Reading a nanobody interface, one substitution at a time

The target is an immunity protein from a contact-dependent growth inhibition system in Bradyrhizobium. The site of interest combines helices and loops, with a hydrophobic patch alongside polar and acidic residues.

The target sequence: MFGIVENAMLSEPRTLEQIDGQDWGEPETAPTGMVARCLRLRRTPLKDFTVSDLRLMIGQQIGLRTLVPRALQLVSNEPLLEADFYPGDLLCALLHVDKAYWSDSSVELGQLVLIARAVMPRGGRIADECQSFLTEA

The starting nanobody (VHH): EVQLLESGGGEVQPGGSLRLSCAASGFTLSSYNMSWYRQAPGKQREWVSHITTAGVTFYAESVKGRFTISRDNAKNTLYLQMSSLRAEDTAVYYCARWPRGKGEKNAVWGQGTLVTVKP

A model of the two together, with the target as the first chain:
Amino acid sequence: MFGIVENAMLSEPRTLEQIDGQDWGEPETAPTGMVARCLRLRRTPLKDFTVSDLRLMIGQQIGLRTLVPRALQLVSNEPLLEADFYPGDLLCALLHVDKAYWSDSSVELGQLVLIARAVMPRGGRIADECQSFLTEA
Amino acid sequence: EVQLLESGGGEVQPGGSLRLSCAASGFTLSSYNMSWYRQAPGKQREWVSHITTAGVTFYAESVKGRFTISRDNAKNTLYLQMSSLRAEDTAVYYCARWPRGKGEKNAVWGQGTLVTVKP
Repeated sequence: MFGIVENAMLSEPRTLEQIDGQDWGEPETAPTGMVARCLRLRRTPLKDFTVSDLRLMIGQQIGLRTLVPRALQLVSNEPLLEADFYPGDLLCALLHVDKAYWSDSSVELGQLVLIARAVMPRGGRIADECQSFLTEA
Repeated sequence: EVQLLESGGGEVQPGGSLRLSCAASGFTLSSYNMSWYRQAPGKQREWVSHITTAGVTFYAESVKGRFTISRDNAKNTLYLQMSSLRAEDTAVYYCARWPRGKGEKNAVWGQGTLVTVKP
């Protein structure tokens, strides 16, 4: 079982800005602290992202091709991982990823479906989120 | 003269949809970061959504998944597509042009358009 195989992001010294070549502007031009933080994370080496950083950026649908694989690995290992606010908040961010992302990512979608099914017996809000996702999937 | 003019507000039932427009004049809209804000009666103005010059979009948690910010550069117009509307979305909606940096100090605001979601 290789669910703990190291994700390439953990050793990646480049930033999202360096990888995609897009300049999203300076954090001081942001309308909120949340947007400013996202702009700073665009310039943060990927190896330095925290679990909280993953939850924030995925929640805003930013950098999904790079960030979703790592987030899936984390929630596969610990589905109720608490990044910021409540147990399972990273999983919830993944469950809300735009449907268009999954259309080209059937293996990742399959992984998320399996995780959601494994979590559903736990009940509560997270089970409702998983059920909603599985109905739409 | 720099102006922003919002339109498209009105009354709608819960679960309904509206598209707000913000016509910009006196500047090139795509050269500026743009936002939507709203202010409900008796409440502070709150940020709703933001679009950068690169076309990157951000949303407040309360509207994420229901609202979409966009722009049409040929028409020099900013949009807010609102769907799955709720009573708590009732507010005057404003568009805002953000300053580009140290050479510009102030946001420019429109006069607002009222959205009413019936209870």

Every structure and binding change here comes from computational prediction, and none is measured. Residues are numbered sequentially along each chain, not by an antibody scheme.

At the start, the nanobody's framework residue Trp47 lies against target Pro31, Thr32, Met34 and Val35. Binder His50 and Trp98 also meet Pro31, while binder Val56 and Phe58 rest on target Trp24. Binder Tyr59 makes a backbone hydrogen bond to target Gln60. Each trial is compared with the parent, meaning the best design so far.

Is F58L a substitution I'd regret ordering? Probably; predicted binding gets far worse. Phe58, in the binder's CDR2, nestles among target Trp24, Val35, Cys38 and Ile62, and with leucine the model finds no convincing pose. Leucine is still hydrophobic, so the patch seems to need the reach or flat shape of the ring.

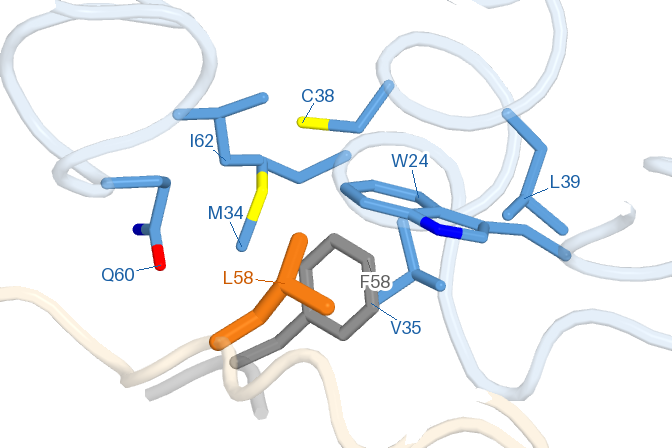
F58L, with the old side chain in gray, the new one in orange, and target residues including Trp24, Val35, Cys38 and Ile62 in blue. Here and below, any dashes link polar atoms that lie close in one sampled model; the text follows the consensus of the predictions, so the two can differ.

What is the best estimate for W98I: does it strengthen, weaken or preserve binding? It weakens it, by this estimate. The CDR3 tryptophan leans on target Pro31, whereas the isoleucine variant cannot be placed reliably. A side chain that branches close to the backbone may sit awkwardly in this loop.

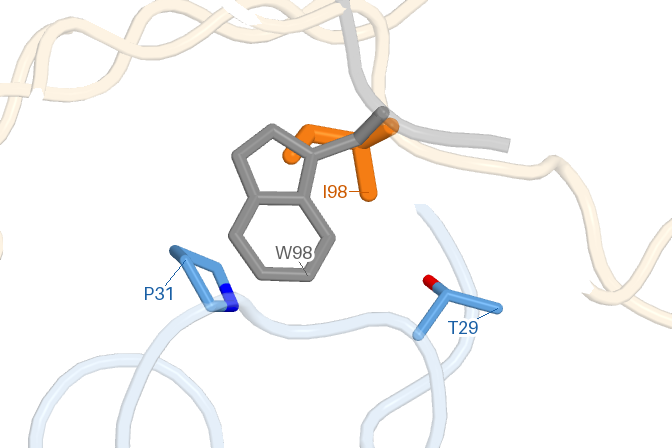
W98I beside target Thr29 and Pro31.

Would F58K compromise the binder's hold on the target? Yes, severely, according to the prediction. The ring's contacts with target Trp24, Val35, Cys38 and Ile62 give way to an uncertain pose. Lysine has length, but burying its charge among these nonpolar residues is probably costly.

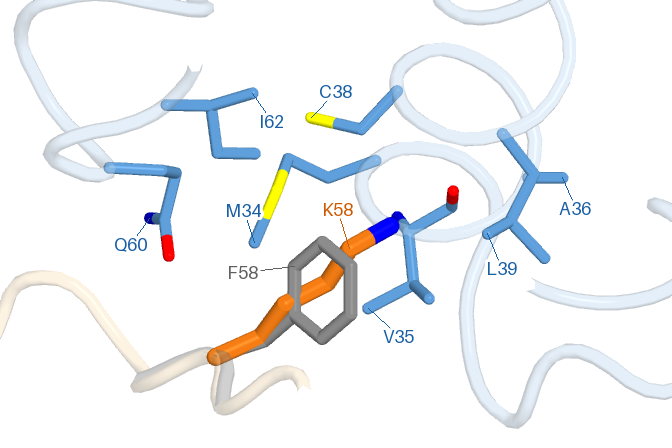
The F58K variant laid onto the parent's pose, near target Val35, Cys38 and Ile62.

Would I regret ordering T57Q? Probably; modelled binding gets worse. Thr57 in CDR2 only grazes target Gln60, yet glutamine leaves the docking in doubt. So light a contact does not explain the loss, though threonine may help keep the strand between binder Val56 and Phe58 in shape.

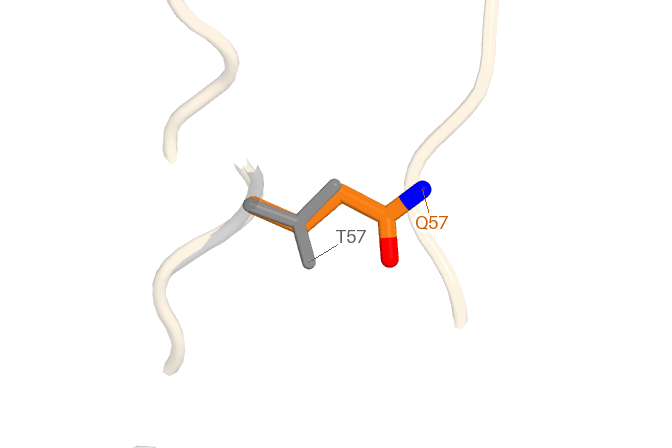
T57Q, with no target residue close enough to be drawn.

Does H50E strengthen, weaken or preserve binding? It weakens it greatly, by the model's estimate. His50 in CDR2 sits against target Pro31, and the glutamate variant has no dependable pose. Proline often pairs well with an aromatic face, which a flexible, negatively charged side chain probably cannot replace.

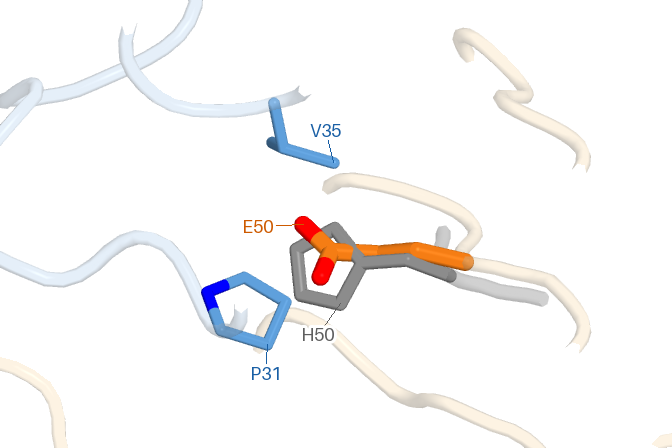
H50E next to target Pro31 and Val35.

Is H50L likely to loosen the binder's hold? Yes, the predicted hold is far weaker. Leucine removes the ring that meets target Pro31, and the model no longer settles on a complex. Since a neutral replacement also fares badly, histidine's flat shape or hydrogen bonding may be what matters.

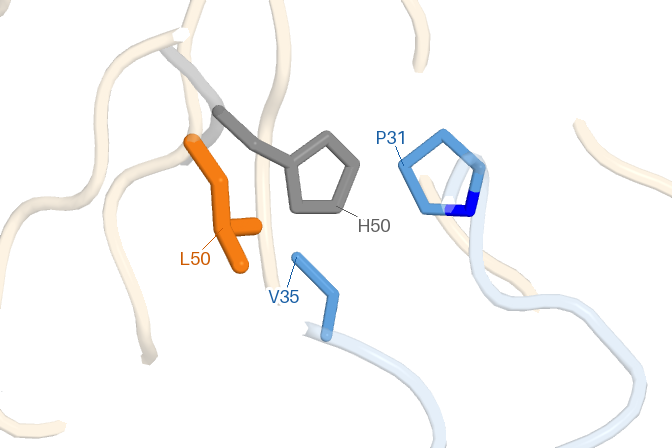
H50L next to target Pro31 and Val35.

Is F58Y something I'd regret, binding-wise? Probably; computed binding falls steeply. Tyrosine adds only a hydroxyl to the ring lying against target Trp24, Val35, Cys38 and Ile62, but that is enough to make the pose unreliable. The likely reading is a snug, nonpolar pocket with little room for an extra polar group.

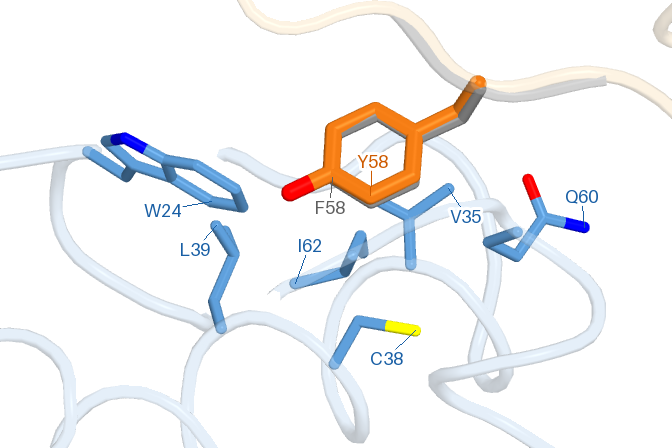
The F58Y variant laid onto the parent's pose, with target Trp24, Val35, Cys38 and Ile62.

Should we expect N33T to strengthen, weaken or preserve binding? The estimate is a large weakening. Asn33 in CDR1 just brushes target Thr29, and with threonine the binder's placement is unclear. The contacts do not account for a drop this big.

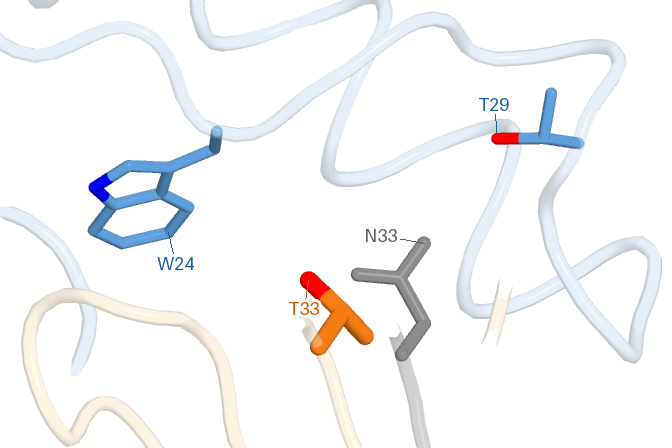
N33T with target Trp24 and Thr29.

Would S35F compromise the grip on the target? Yes, badly, in the prediction. Ser35 in CDR1 makes only glancing contact with target Pro31, and phenylalanine yields no trustworthy arrangement. A bulky ring may crowd the binder residues already gathered around that proline.

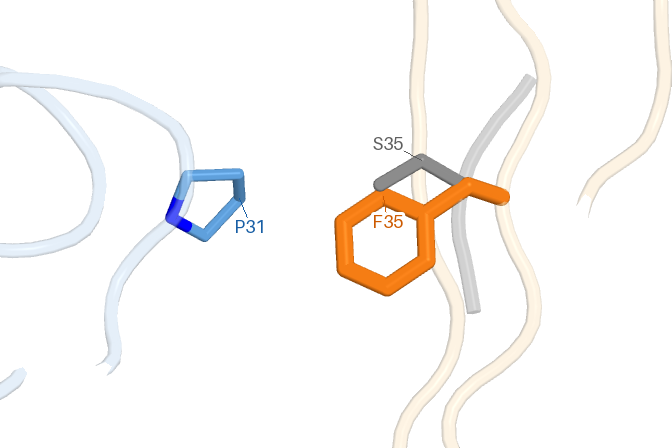
S35F near target Pro31.

Would I be sorry to have ordered A54M? No, it greatly improves predicted binding, and this variant becomes the parent. Both alanine and methionine at this CDR2 position only skim target Asp23 and Trp24, so the contacts leave the gain unexplained. One possibility is that the longer, flexible side chain loosely covers the edge of the tryptophan.

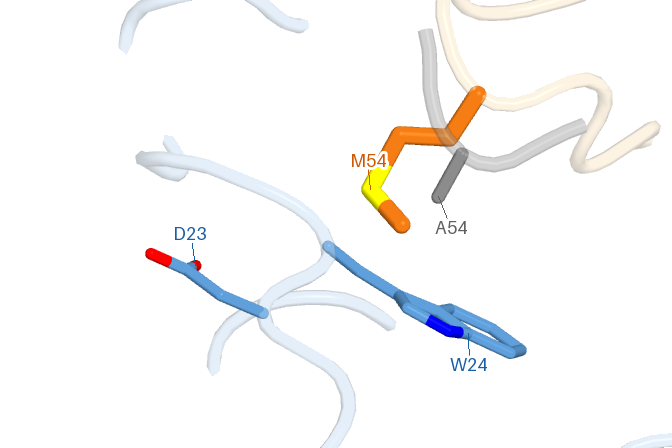
A54M beside target Asp23 and Trp24.

Does W98G leave binding stronger, weaker or the same? Stronger, by this estimate, so Gly98 joins Met54 in the parent. The tryptophan's contact with target Pro31 disappears, and glycine makes no lasting contact of its own. Glycine may let CDR3 relax in a way that isoleucine cannot, although those two substitutions are made in different parents.

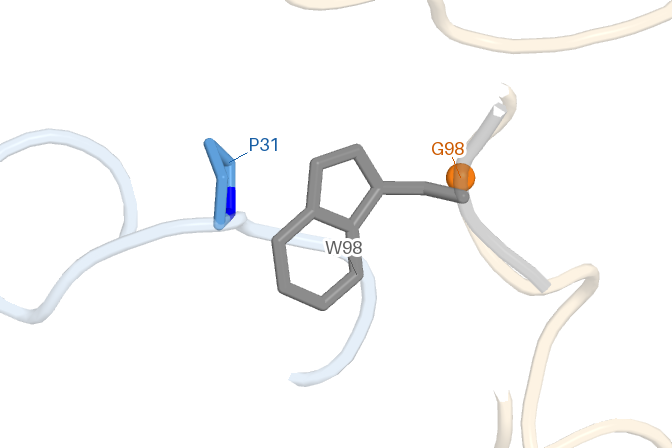
W98G near target Pro31.

Is M54P likely to compromise the hold? Yes, the modelled hold weakens sharply. In the current parent, binder Met54 lightly touches target Asp23, while proline has an equally faint contact with target Trp24. Proline gives up methionine's reach and constrains the backbone, and either could hurt this CDR2 turn.

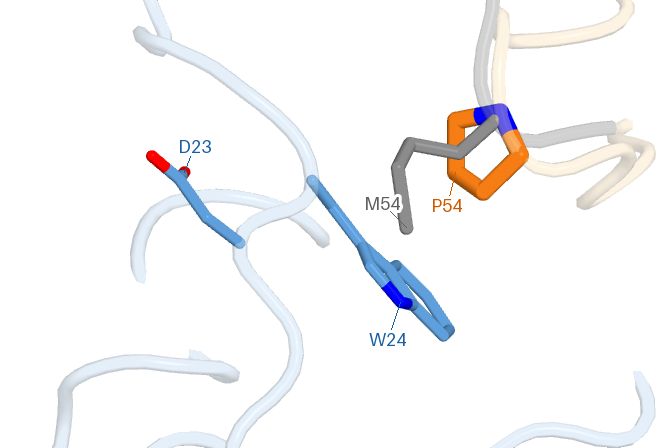
M54P beside target Asp23 and Trp24.

Is V56D an order I'd regret? Probably; predicted binding is much worse. Val56 in CDR2 presses against target Trp24, and with aspartate no clear pose emerges. A carboxylate prefers water, which probably makes it a poor partner for this part of the indole ring.

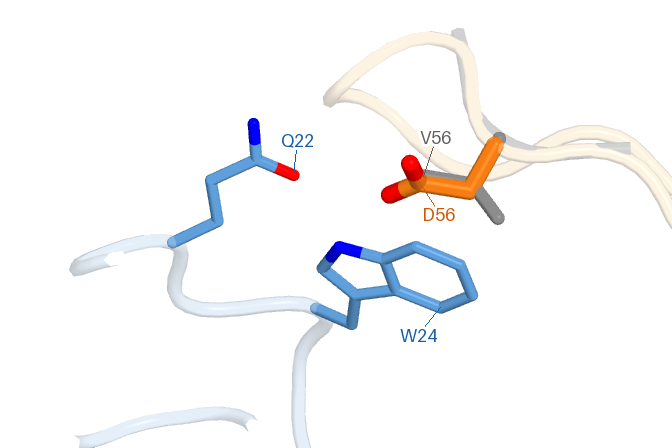
V56D with target Gln22 and Trp24.

What is the estimate for T52I: stronger, weaker or preserved binding? Stronger, the model predicts, and Ile52 is carried forward with Met54 and Gly98. Thr52 in CDR2 has no consistent contact with the target, whereas isoleucine settles against target Trp24. It keeps threonine's branching but trades the hydroxyl for a longer hydrocarbon arm, which plausibly adds useful nonpolar packing.

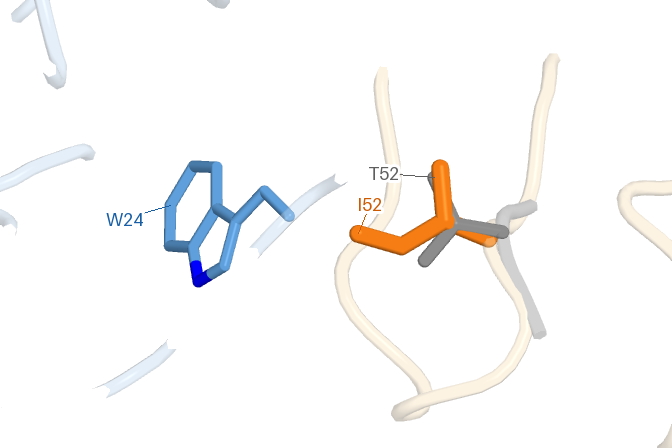
T52I beside target Trp24.

Would H50W undermine the binder's hold? Yes, it is expected to weaken. Binder His50 meets only target Pro31, while tryptophan spreads across target Thr29, Ala30, Pro31, Val35 and Leu39. Touching more does not guarantee a better fit, and the larger ring may disturb its neighbours. The loss is milder than with glutamate or leucine in the earlier parent, consistent with a preference for a compact ring.

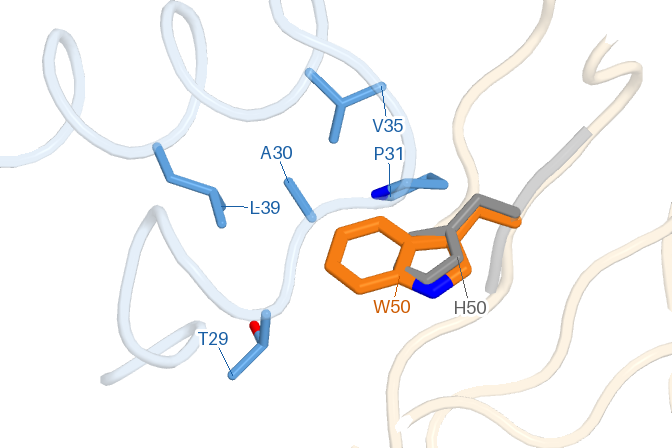
H50W among target Thr29, Ala30, Pro31, Val35 and Leu39.

Would I regret choosing I52P? Probably; computed binding gets far worse. Binder Ile52 lies firmly against target Trp24, which proline scarcely reaches. Lost packing is a likely cause, and proline may also distort the CDR2 backbone.

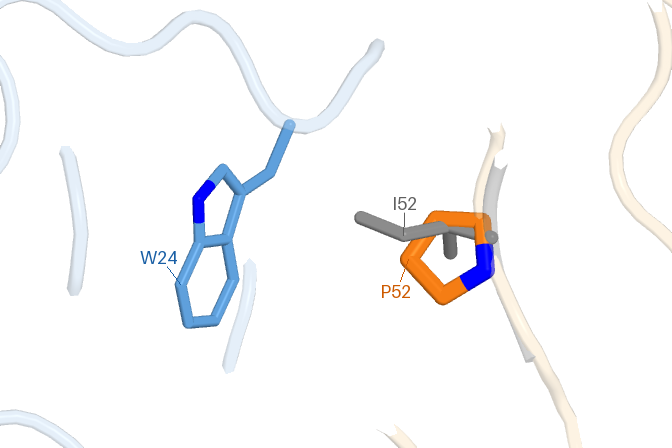
I52P beside target Trp24.

Does V56L strengthen, weaken or preserve binding? It weakens it greatly, by this estimate. Valine and leucine both rest on target Trp24, so the contacts alone do not explain the difference. Leucine branches one carbon farther from the backbone, which may spoil the local fit.

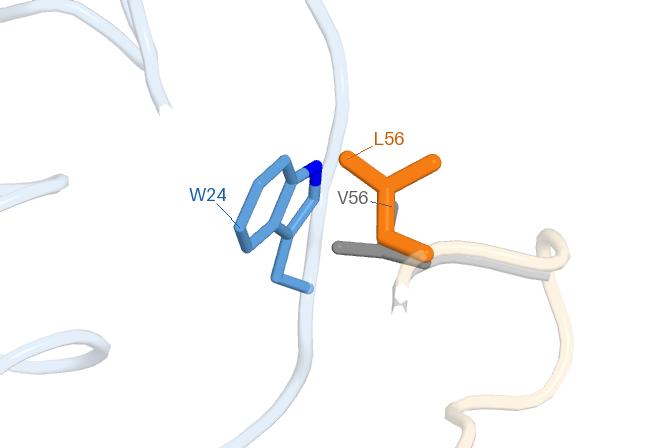
V56L next to target Trp24.

Would V56I compromise the hold on the target? Unlikely; the predicted hold stays about the same, and the parent keeps Val56. Isoleucine maintains valine's contact with target Trp24 and shares its branch at the beta carbon. Set beside leucine and aspartate, this suggests the position needs that shape as well as a nonpolar surface.

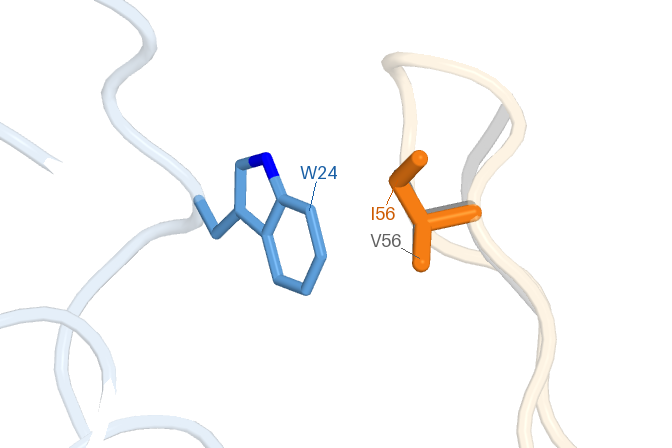
V56I next to target Trp24.

The best design overall carries T52I, A54M and W98G. It has a confidently modelled interface and is predicted to bind far better than the start.

Its sequence: EVQLLESGGGEVQPGGSLRLSCAASGFTLSSYNMSWYRQAPGKQREWVSHIITMGVTFYAESVKGRFTISRDNAKNTLYLQMSSLRAEDTAVYYCARGPRGKGEKNAVWGQGTLVTVKP

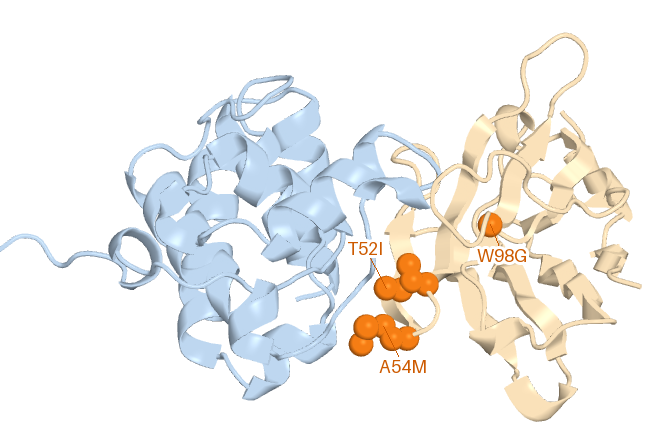
The final complex, with the target in pale blue, the binder in pale orange, and the side chains that differ from the start as orange spheres.

What the predictions favor for this target is a closely fitted, largely nonpolar CDR2 around target Trp24. Binder Ile52, Met54, Val56 and Phe58 all meet that ring in the final model, with Met54 also lying against target Gln22. Position 58, which extends to target Val35, Cys38 and Ile62, prefers phenylalanine to every replacement tried. Position 56 suits valine or isoleucine, position 52 isoleucine, and position 54 the long, flexible methionine.

Around target Pro31, the predictions favor histidine at binder position 50, a small serine at 35 and glycine at 98. They also favor keeping binder Asn33 and Thr57, despite their light contacts. Binder Trp47 covers target Pro31, Thr32, Met34 and Val35, while binder Tyr59 and Lys64 add hydrogen bonds to target Gln60 and the backbone of target Gly59, respectively, though no trial tests these positions.

The changes to avoid, by these predictions, are charges like those tried at binder positions 50, 56 and 58, proline at 52 or 54, and extra bulk at 35 or 50. Hydrophobicity alone is not enough: leucine is expected to weaken binding at 50, 56 and 58, where the target appears to want a particular shape.